Engineer: The binder covers a patch of strands and loops on a DUF1203 domain-containing protein from Pseudoalteromonas.
The target sequence is: MTSKFRFVALKKEQFDSYMELSDEELAIHHAKWMIVDKEPGYPCRVSLEDAKIGERVLFIPYWHHDVQSAYRAMGTILVRERARNTQFEVNQVPTMLHHRFLSVKVYDSSNMMIAHDLAKGSELEVKLRSQFQNPNAAYIHLHYASPGCFCSAVYRA
The starting design, a 63-residue minibinder, is: REEEVERTFAVMREKGVEERFDFRDPDDRAIIAQFVREYLIANGFDSSDEFIEYIIEEFEEEQ

The two are predicted to dock like this:
């Protein structure tokens, strides 16, 4: 048993400076606050938990694959105003993903996509372990299958 | 309204929802509903539970 993975969520500290900005200053960064009006519906990329009705979430563009390859990419993400950093165990899948449909993107050490798949959240553990059986698989990015936003990175553990 | 349904159907077909999910399985149906909900929210469309169920039922009938 050699294929192991670990989810690594974004860190709250990456967004601290935005939390202090006025609405006008946020708009310069193409960001804004949204008020959560449905549960589930607003998955946070820091805590990897769905935000609660009434909470503010930061809607912000983010370079989720900021690398020197053709797969360099950015897109919008959501971060809870009071997100707490989270840490995952080996082979642990965040519980909020159990009821989601995910795009699985596998990258090599040159940041080139070498495999891709779609997975129900209940299939993620098996599929992630399977993808890491390929020795060229350096890391995985998960996106929500729709609308396609970045969810989290997954590393070989 | 008609545009919203058409665009949602298009993404459901693009992702192979009709082939990957069993619409009779309540667990699968919950995942489809969440997929549709998040698409509707992201696009600023009506995301009421009634509209989500309408979309799923109409998509299922077309299969």
């Amino acid at each position: 048993m050699t294929s192991k993975f670990r989810f690594v969520a974004l860190k709250k500290e990456q967004f601290d400076s935005y939390m202090e900005l006025s609405d006008e200053e946020l708009a310069i960064h193409h960001a804004k606050w949204m008020i959560v009006d449905k549960e589930p519906g607003y998955p946070c990329r820091v805590s990897l938990e769905d935000a609660k009705i009434g909470e503010r979430v930061l809607f912000i563009p983010y370079w989720h694959h900021d690398v020197q390859s053709a797969y360099r990419a950015m897109g919008t993400i959501l971060v809870r105003e009071r997100a707490r950093n989270t840490q995952f165990e080996v082979n642990q899948v965040p519980t909020m993903l159990h009821h989601r449909f995910l795009s699985v993107k596998v990258y090599d050490s040159s940041n080139m996509m070498i495999a891709h798949d779609l997975a129900k959240g209940s299939e993620l553990e098996v599929k992630l372990r399977s993808q890491f059986q390929n020795p060229n698989a350096a890391y995985i990015h998960l996106h929500y299958a729709s609308p396609g936003c970045f969810c989290s990175a997954v590393y070989r553990a | 309204r008609e545009e919203e349904v058409e665009r949602t159907f298009a993404v459901m077909r693009e992702k192979g929802v009709e082939e990957r999910f069993d619409f009779r399985d309540p667990d699968d149906r919950a995942i489809i509903a969440q997929f549709v909900r998040e698409y509707l929210i992201a696009n600023g469309f009506d995301s009421s539970d009634e509209f989500i169920e309408y979309i799923i039922e109409e998509f299922e009938e077309e299969q």

Analyst: That patch offers the ring of F101, the positive charges of K38, R100 and K120, and loops around P40 and P147, mostly facing the binder's second helix. All structures and binding changes here are computed, not measured. Each mutant is compared with the reference, the best design so far.

Engineer: Take I31D with E38W, both in helix 2. I31 rests against target H99, R100, F101 and K120, while E38 forms a salt bridge with target R100. True or false: this mutant is predicted to outperform the reference.

Analyst: False, it falls far short, with no reliable placement on the target. Burying a charge and replacing an acid with a bulky ring could each be responsible.

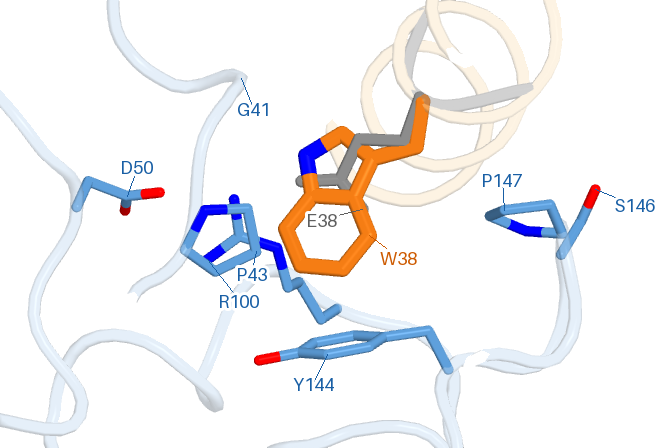
E38W on the earlier design's pose near target D50, R100 and P147, with the old side chain gray, the new one orange and target residues blue. Only one of the repeated predictions is pictured each time, with dashes for its possible hydrogen bonds; only those that persist from model to model count as bonds in the text.

Engineer: How is modelled binding affected by K15D with R20G? K15, in helix 1, touches target L118 and hydrogen-bonds to the backbone of target A145. R20, in a loop, lies against target F101 and L118.

Analyst: Very negatively, and the pose becomes uncertain. Both mutations remove long side chains that probably cover this hydrophobic surface.

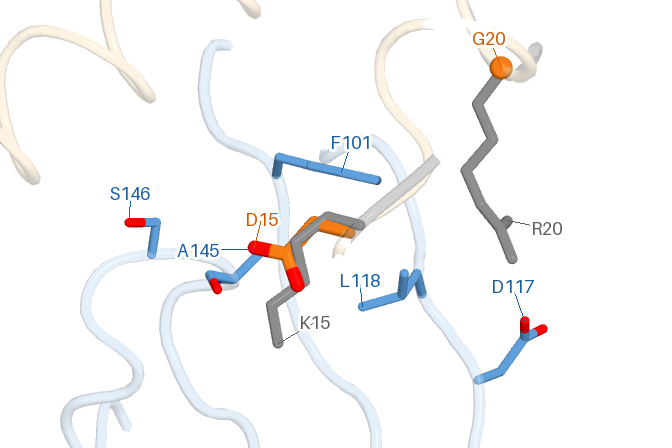
K15D and R20G on the earlier design's pose, near target F101, L118 and A145.

Engineer: Is predicted binding gained or reduced with E19Q? This loop residue has no lasting contact with the target.

Analyst: Neither, it is about unchanged. The glutamine also stays clear, so the charge seems to matter little. The reference keeps E19.

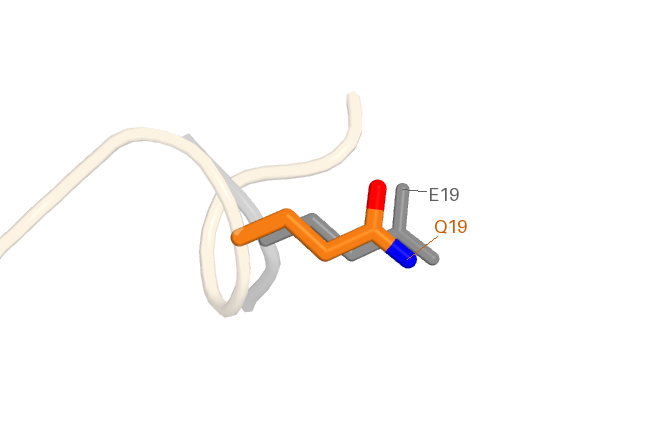
E19Q, with no target residue close enough to draw.

Engineer: R20P and I31V change two residues that touch target F101. Do they make a better or worse predicted binder?

Analyst: A far worse one, without a dependable pose. Proline constrains the loop and valine shortens the helix's reach, so either might uncover that ring.

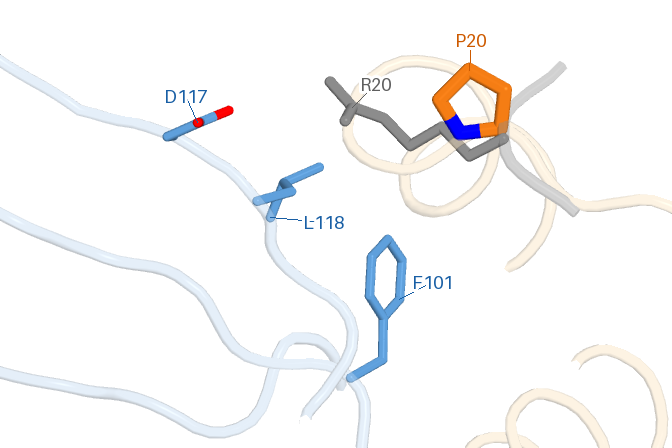
R20P on the earlier design's pose, near target F101, D117 and L118.

Engineer: R20 lies along target F101 and L118, but also near the like charge of target K127. Is R20L expected to bind less or more avidly?

Analyst: Less avidly, and its placement is doubtful. Hydrophobicity alone apparently cannot replace arginine, whose length or polar tip may be needed.

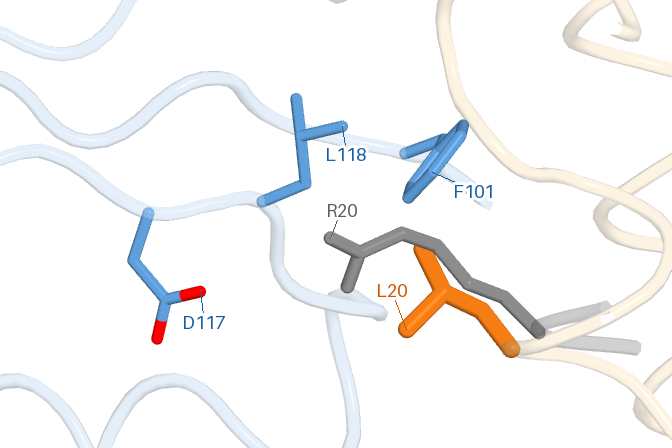
R20L beside target F101, D117 and L118.

Engineer: F35, in helix 2, sits against target F101, A145 and S146, and E38 pairs with target R100. True or false: F35E with E38Q is predicted to beat the reference.

Analyst: False, it does far worse and finds no convincing pose. A charge replaces a ring in a largely nonpolar spot while a salt bridge loses its acid, and the effects cannot be separated.

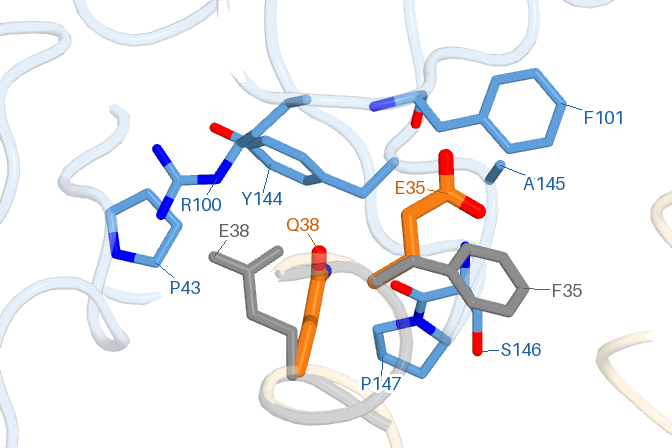
F35E and E38Q on the earlier design's pose, near target R100, F101 and S146.

Engineer: The backbone of loop residue S47 hydrogen-bonds to target K38. How does S47Q affect computed binding?

Analyst: It doesn't, really. That bond goes, and binder R20 gains a salt bridge to target D117. These may offset each other, or both may be minor. S47 stays.

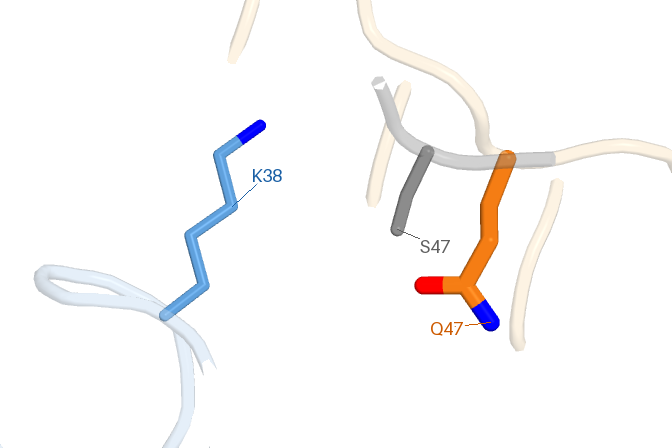
S47Q near target K38.

Engineer: D28, in helix 2, forms a salt bridge with target K120, which I31 also touches. Is predicted binding gained or reduced with D28S and I31V?

Analyst: Greatly reduced, with no trustworthy pose. Losing the charge pair and trimming the neighboring packing could both hurt, but neither mutation appears alone.

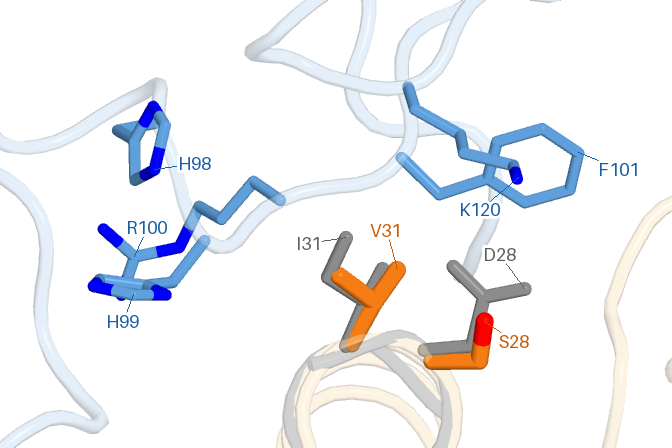
D28S and I31V on the earlier design's pose, near target H99, F101 and K120.

Engineer: E38 pairs with target R100 but lies close to the negative target D50. Does E38D give a better or worse predicted binder?

Analyst: A far better one, and it becomes the reference. Aspartate keeps the salt bridge and is no longer close to target D50, so the shorter acid probably preserves attraction while easing repulsion. Binder Q34 gains a hydrogen bond to the backbone of target P40, and binder D49 pairs with target K38, although binder K15 loses its bond to target A145.

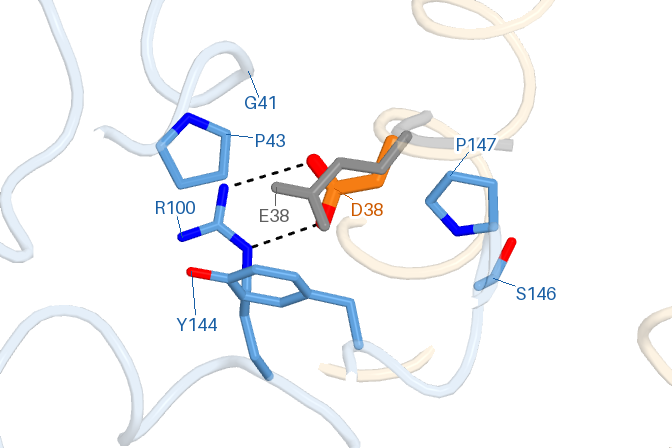
E38D near target R100, Y144 and P147.

Engineer: Loop residue F21 leans on target F101 and K120, and D49, in helix 3, has that pairing with target K38. Is F21I with D49Y expected to bind less or more avidly?

Analyst: Far less avidly, and the pose is unresolved. The loss of a flat aromatic face, of the charge pair, or of both could explain it.

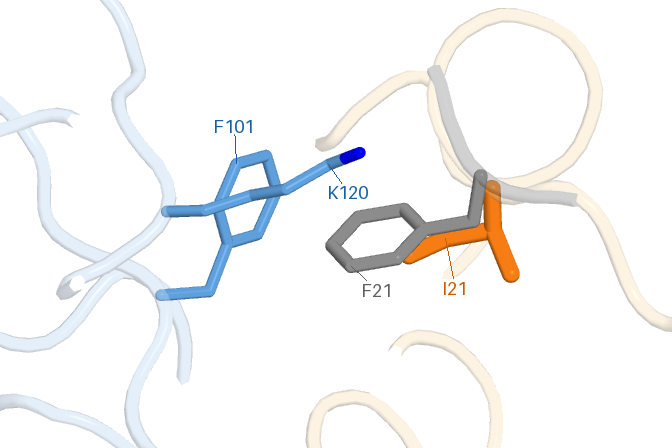
F21I on the earlier design's pose, near target F101 and K120.

Engineer: Neither E19 nor N43, in helix 2, keeps a hold on the target. True or false: E19Q with N43H is predicted to outperform the reference.

Analyst: True, and both carry forward. Neither new residue makes a consistent contact, so the interface does not explain the gain. E19Q alone was neutral in the starting design, which points toward N43H without proving it.

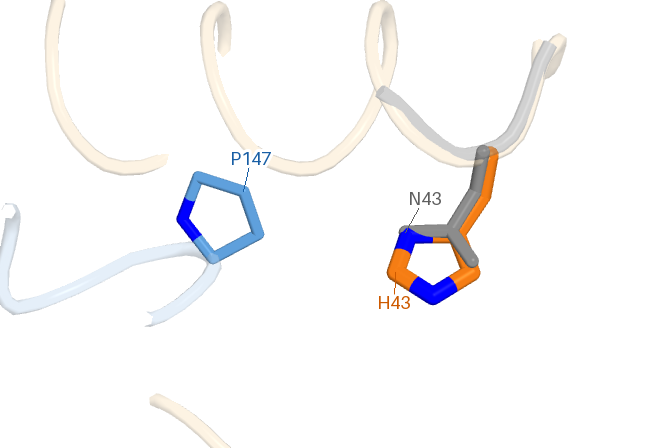
N43H near target P147.

Engineer: K15 now only grazes target F101, L118 and A145. Q34, in helix 2, bonds to the backbone of target P40 and touches target H99 and R100. How is modelled binding affected by K15Y with Q34H?

Analyst: Very negatively, leaving the placement in doubt. Rings may fit poorly where flexible chains sit, and histidine might miss the backbone bond.

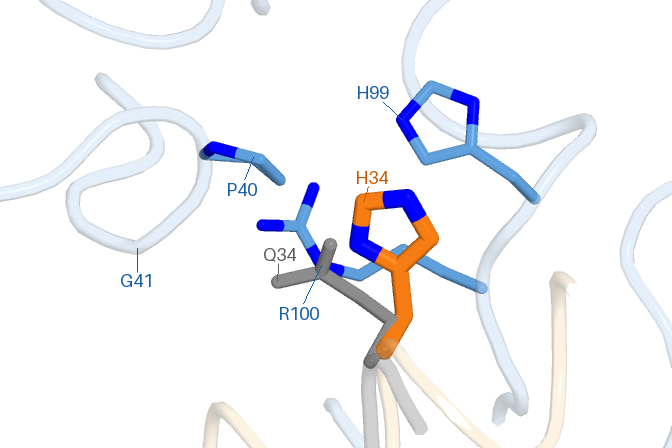
Q34H near target P40, H99 and R100.

Engineer: I41, in helix 2, nestles against target K38, G41 and Y42. Is predicted binding gained or reduced with I41S?

Analyst: Sharply reduced. Serine hydrogen-bonds to target K38, and binder R20 gains polar contacts with target D117 and L118. But the isoleucine's packing is gone, and binder Q34 lets go of target P40 and H99. Nonpolar bulk here probably seats the helix in a way that new hydrogen bonds cannot.

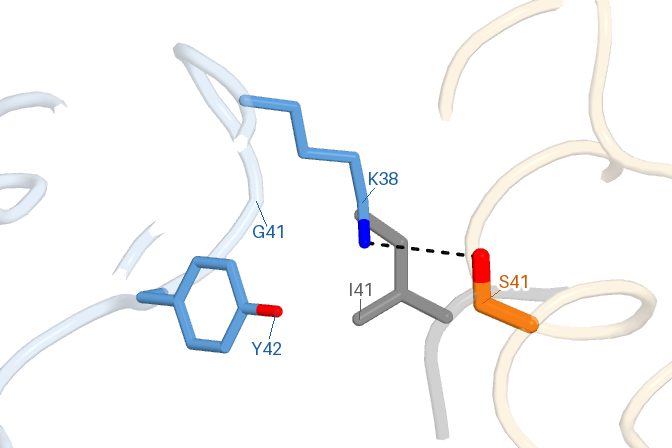
I41S beside target K38, G41 and Y42.

Engineer: D27, in helix 2, has no regular partner on the target. Does D27E make a better or worse predicted binder?

Analyst: Neither, it stays comparable. The longer acid finds no partner either, and the reference keeps D27.

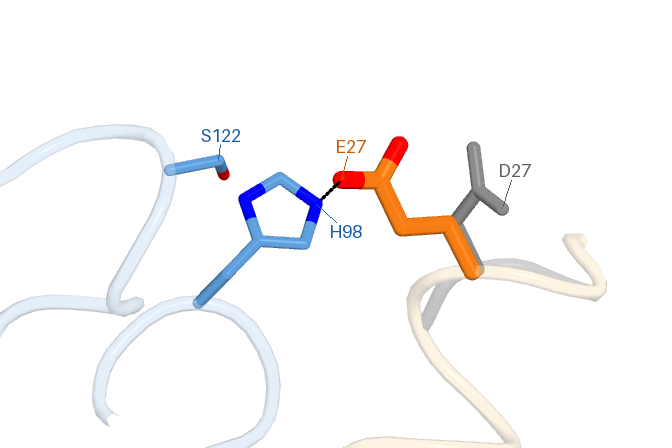
D27E near target H98 and S122.

Engineer: D38 holds the salt bridge to target R100. Is D38N expected to bind less or more avidly?

Analyst: Far less avidly, with no credible pose. Asparagine is almost the same size but neutral, which strongly suggests that this position needs the charge as well as the short reach.

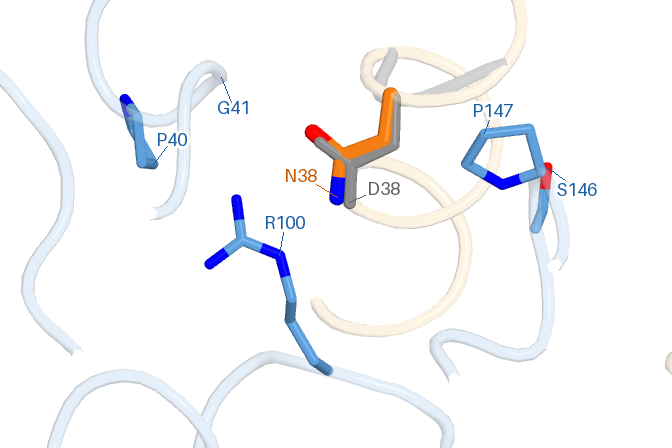
D38N on the earlier design's pose, near target R100, S146 and P147.

Engineer: A42, in helix 2, touches target P147, while E61, in helix 3, makes no sustained contact. True or false: A42M with E61A is predicted to beat the reference.

Analyst: True, and this mutant becomes the reference. Methionine keeps target P147 and reaches target F59, while binder A61 stays out of contact and binder Q34 slips off target H99. The added hydrophobic contact is a plausible cause, though E61A may contribute.

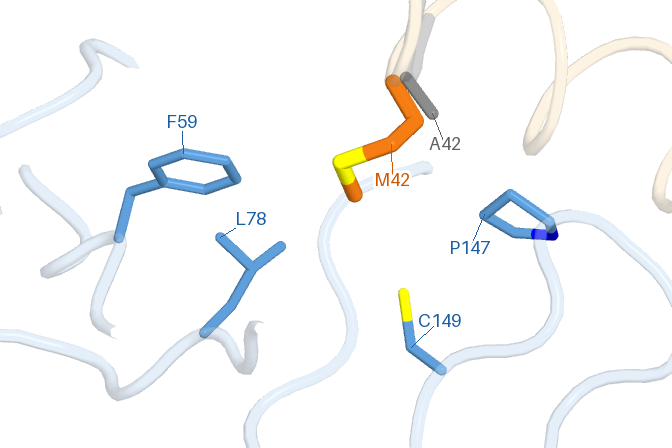
A42M near target F59, L78, P147 and C149.

Engineer: K15 now rests on target A145. R20 covers target F101 and L118, and its backbone bonds to target K120. How does K15L with R20G affect computed binding?

Analyst: Very negatively, and no pose is well supported. Leucine removes a charge and glycine an entire side chain, so this pair alone cannot assign the cause.

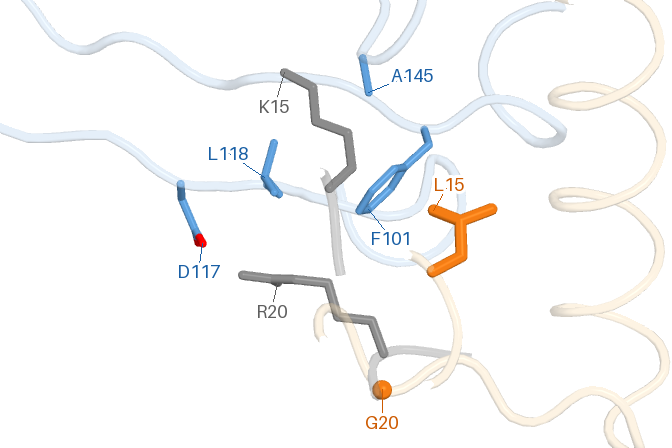
K15L and R20G near target F101, L118 and A145.

Engineer: With R20G by itself, changing only the residue over target F101 and L118, is predicted binding gained or reduced?

Analyst: Greatly reduced, again without a reliable pose. This mutation is enough to account for the losses in both pairs containing it. Glycine probably exposes the patch and loosens the loop.

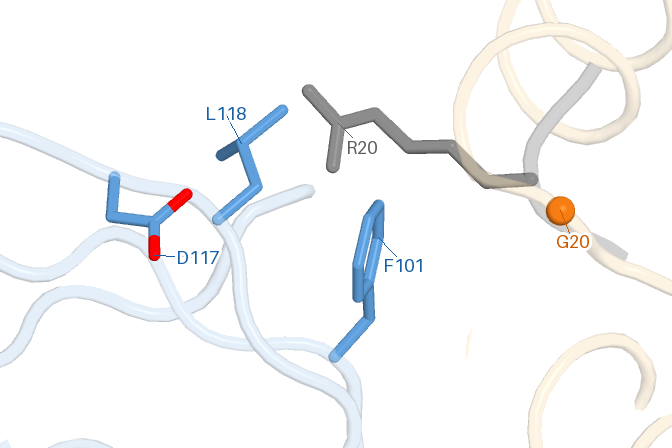
R20G near target F101, D117 and L118.

Engineer: K15 touches target A145, and I52, in helix 3, has no stable contact with the target. Does K15L with I52V give a better or worse predicted binder?

Analyst: A worse one. Leucine touches target F101 as well as A145, and binder V52 remains out of contact. Binder R37 trades its closeness to target K38 for a bond to the backbone of target P40, but binder F35 loses target A145 and its backbone bond to target S146. Leucine may displace that phenylalanine, or valine may alter the binder's own packing.

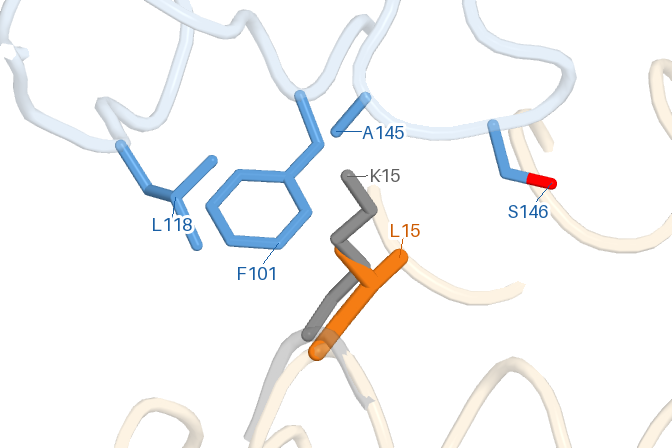
K15L near target F101, L118, A145 and S146.

Engineer: Which design comes out best overall?

Analyst: The one carrying E19Q, E38D, A42M, N43H and E61A. It is predicted to bind far better than the start, with a confidently modelled interface.
Its sequence is: REEEVERTFAVMREKGVEQRFDFRDPDDRAIIAQFVRDYLIMHGFDSSDEFIEYIIEEFEAEQ

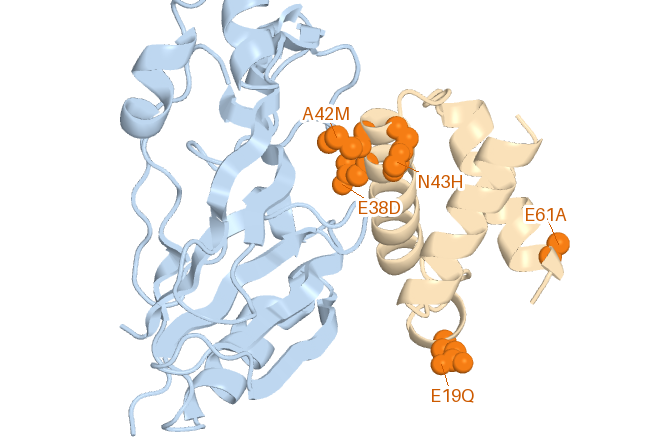
The final complex, with the target pale blue, the binder pale orange and side chains that differ from the start as orange spheres.

Engineer: What does this target want from a binder?

Analyst: The predictions favor a short acid at binder position 38, meeting target R100 while avoiding target D50. They also favor nonpolar bulk at binder position 41, against the target's K38 to Y42 loop, and arginine at binder position 20, over target F101 and L118. Single mutations support all three.

Paired mutations give weaker support for keeping binder F21, I31 and F35 around target F101, binder Q34 at target P40, and binder K15 at target A145. The same goes for the acids at binder positions 28 and 49, facing target K120 and K38, and a long hydrophobic side chain at binder position 42, reaching target F59 and P147. Binder positions 19, 27 and 47 tolerate the mutations tried.

The predictions argue against neutralizing binder D38, shortening binder R20, shrinking or charging the hydrophobic residues around target F101, and trading the packing of binder I41 for a hydrogen bond.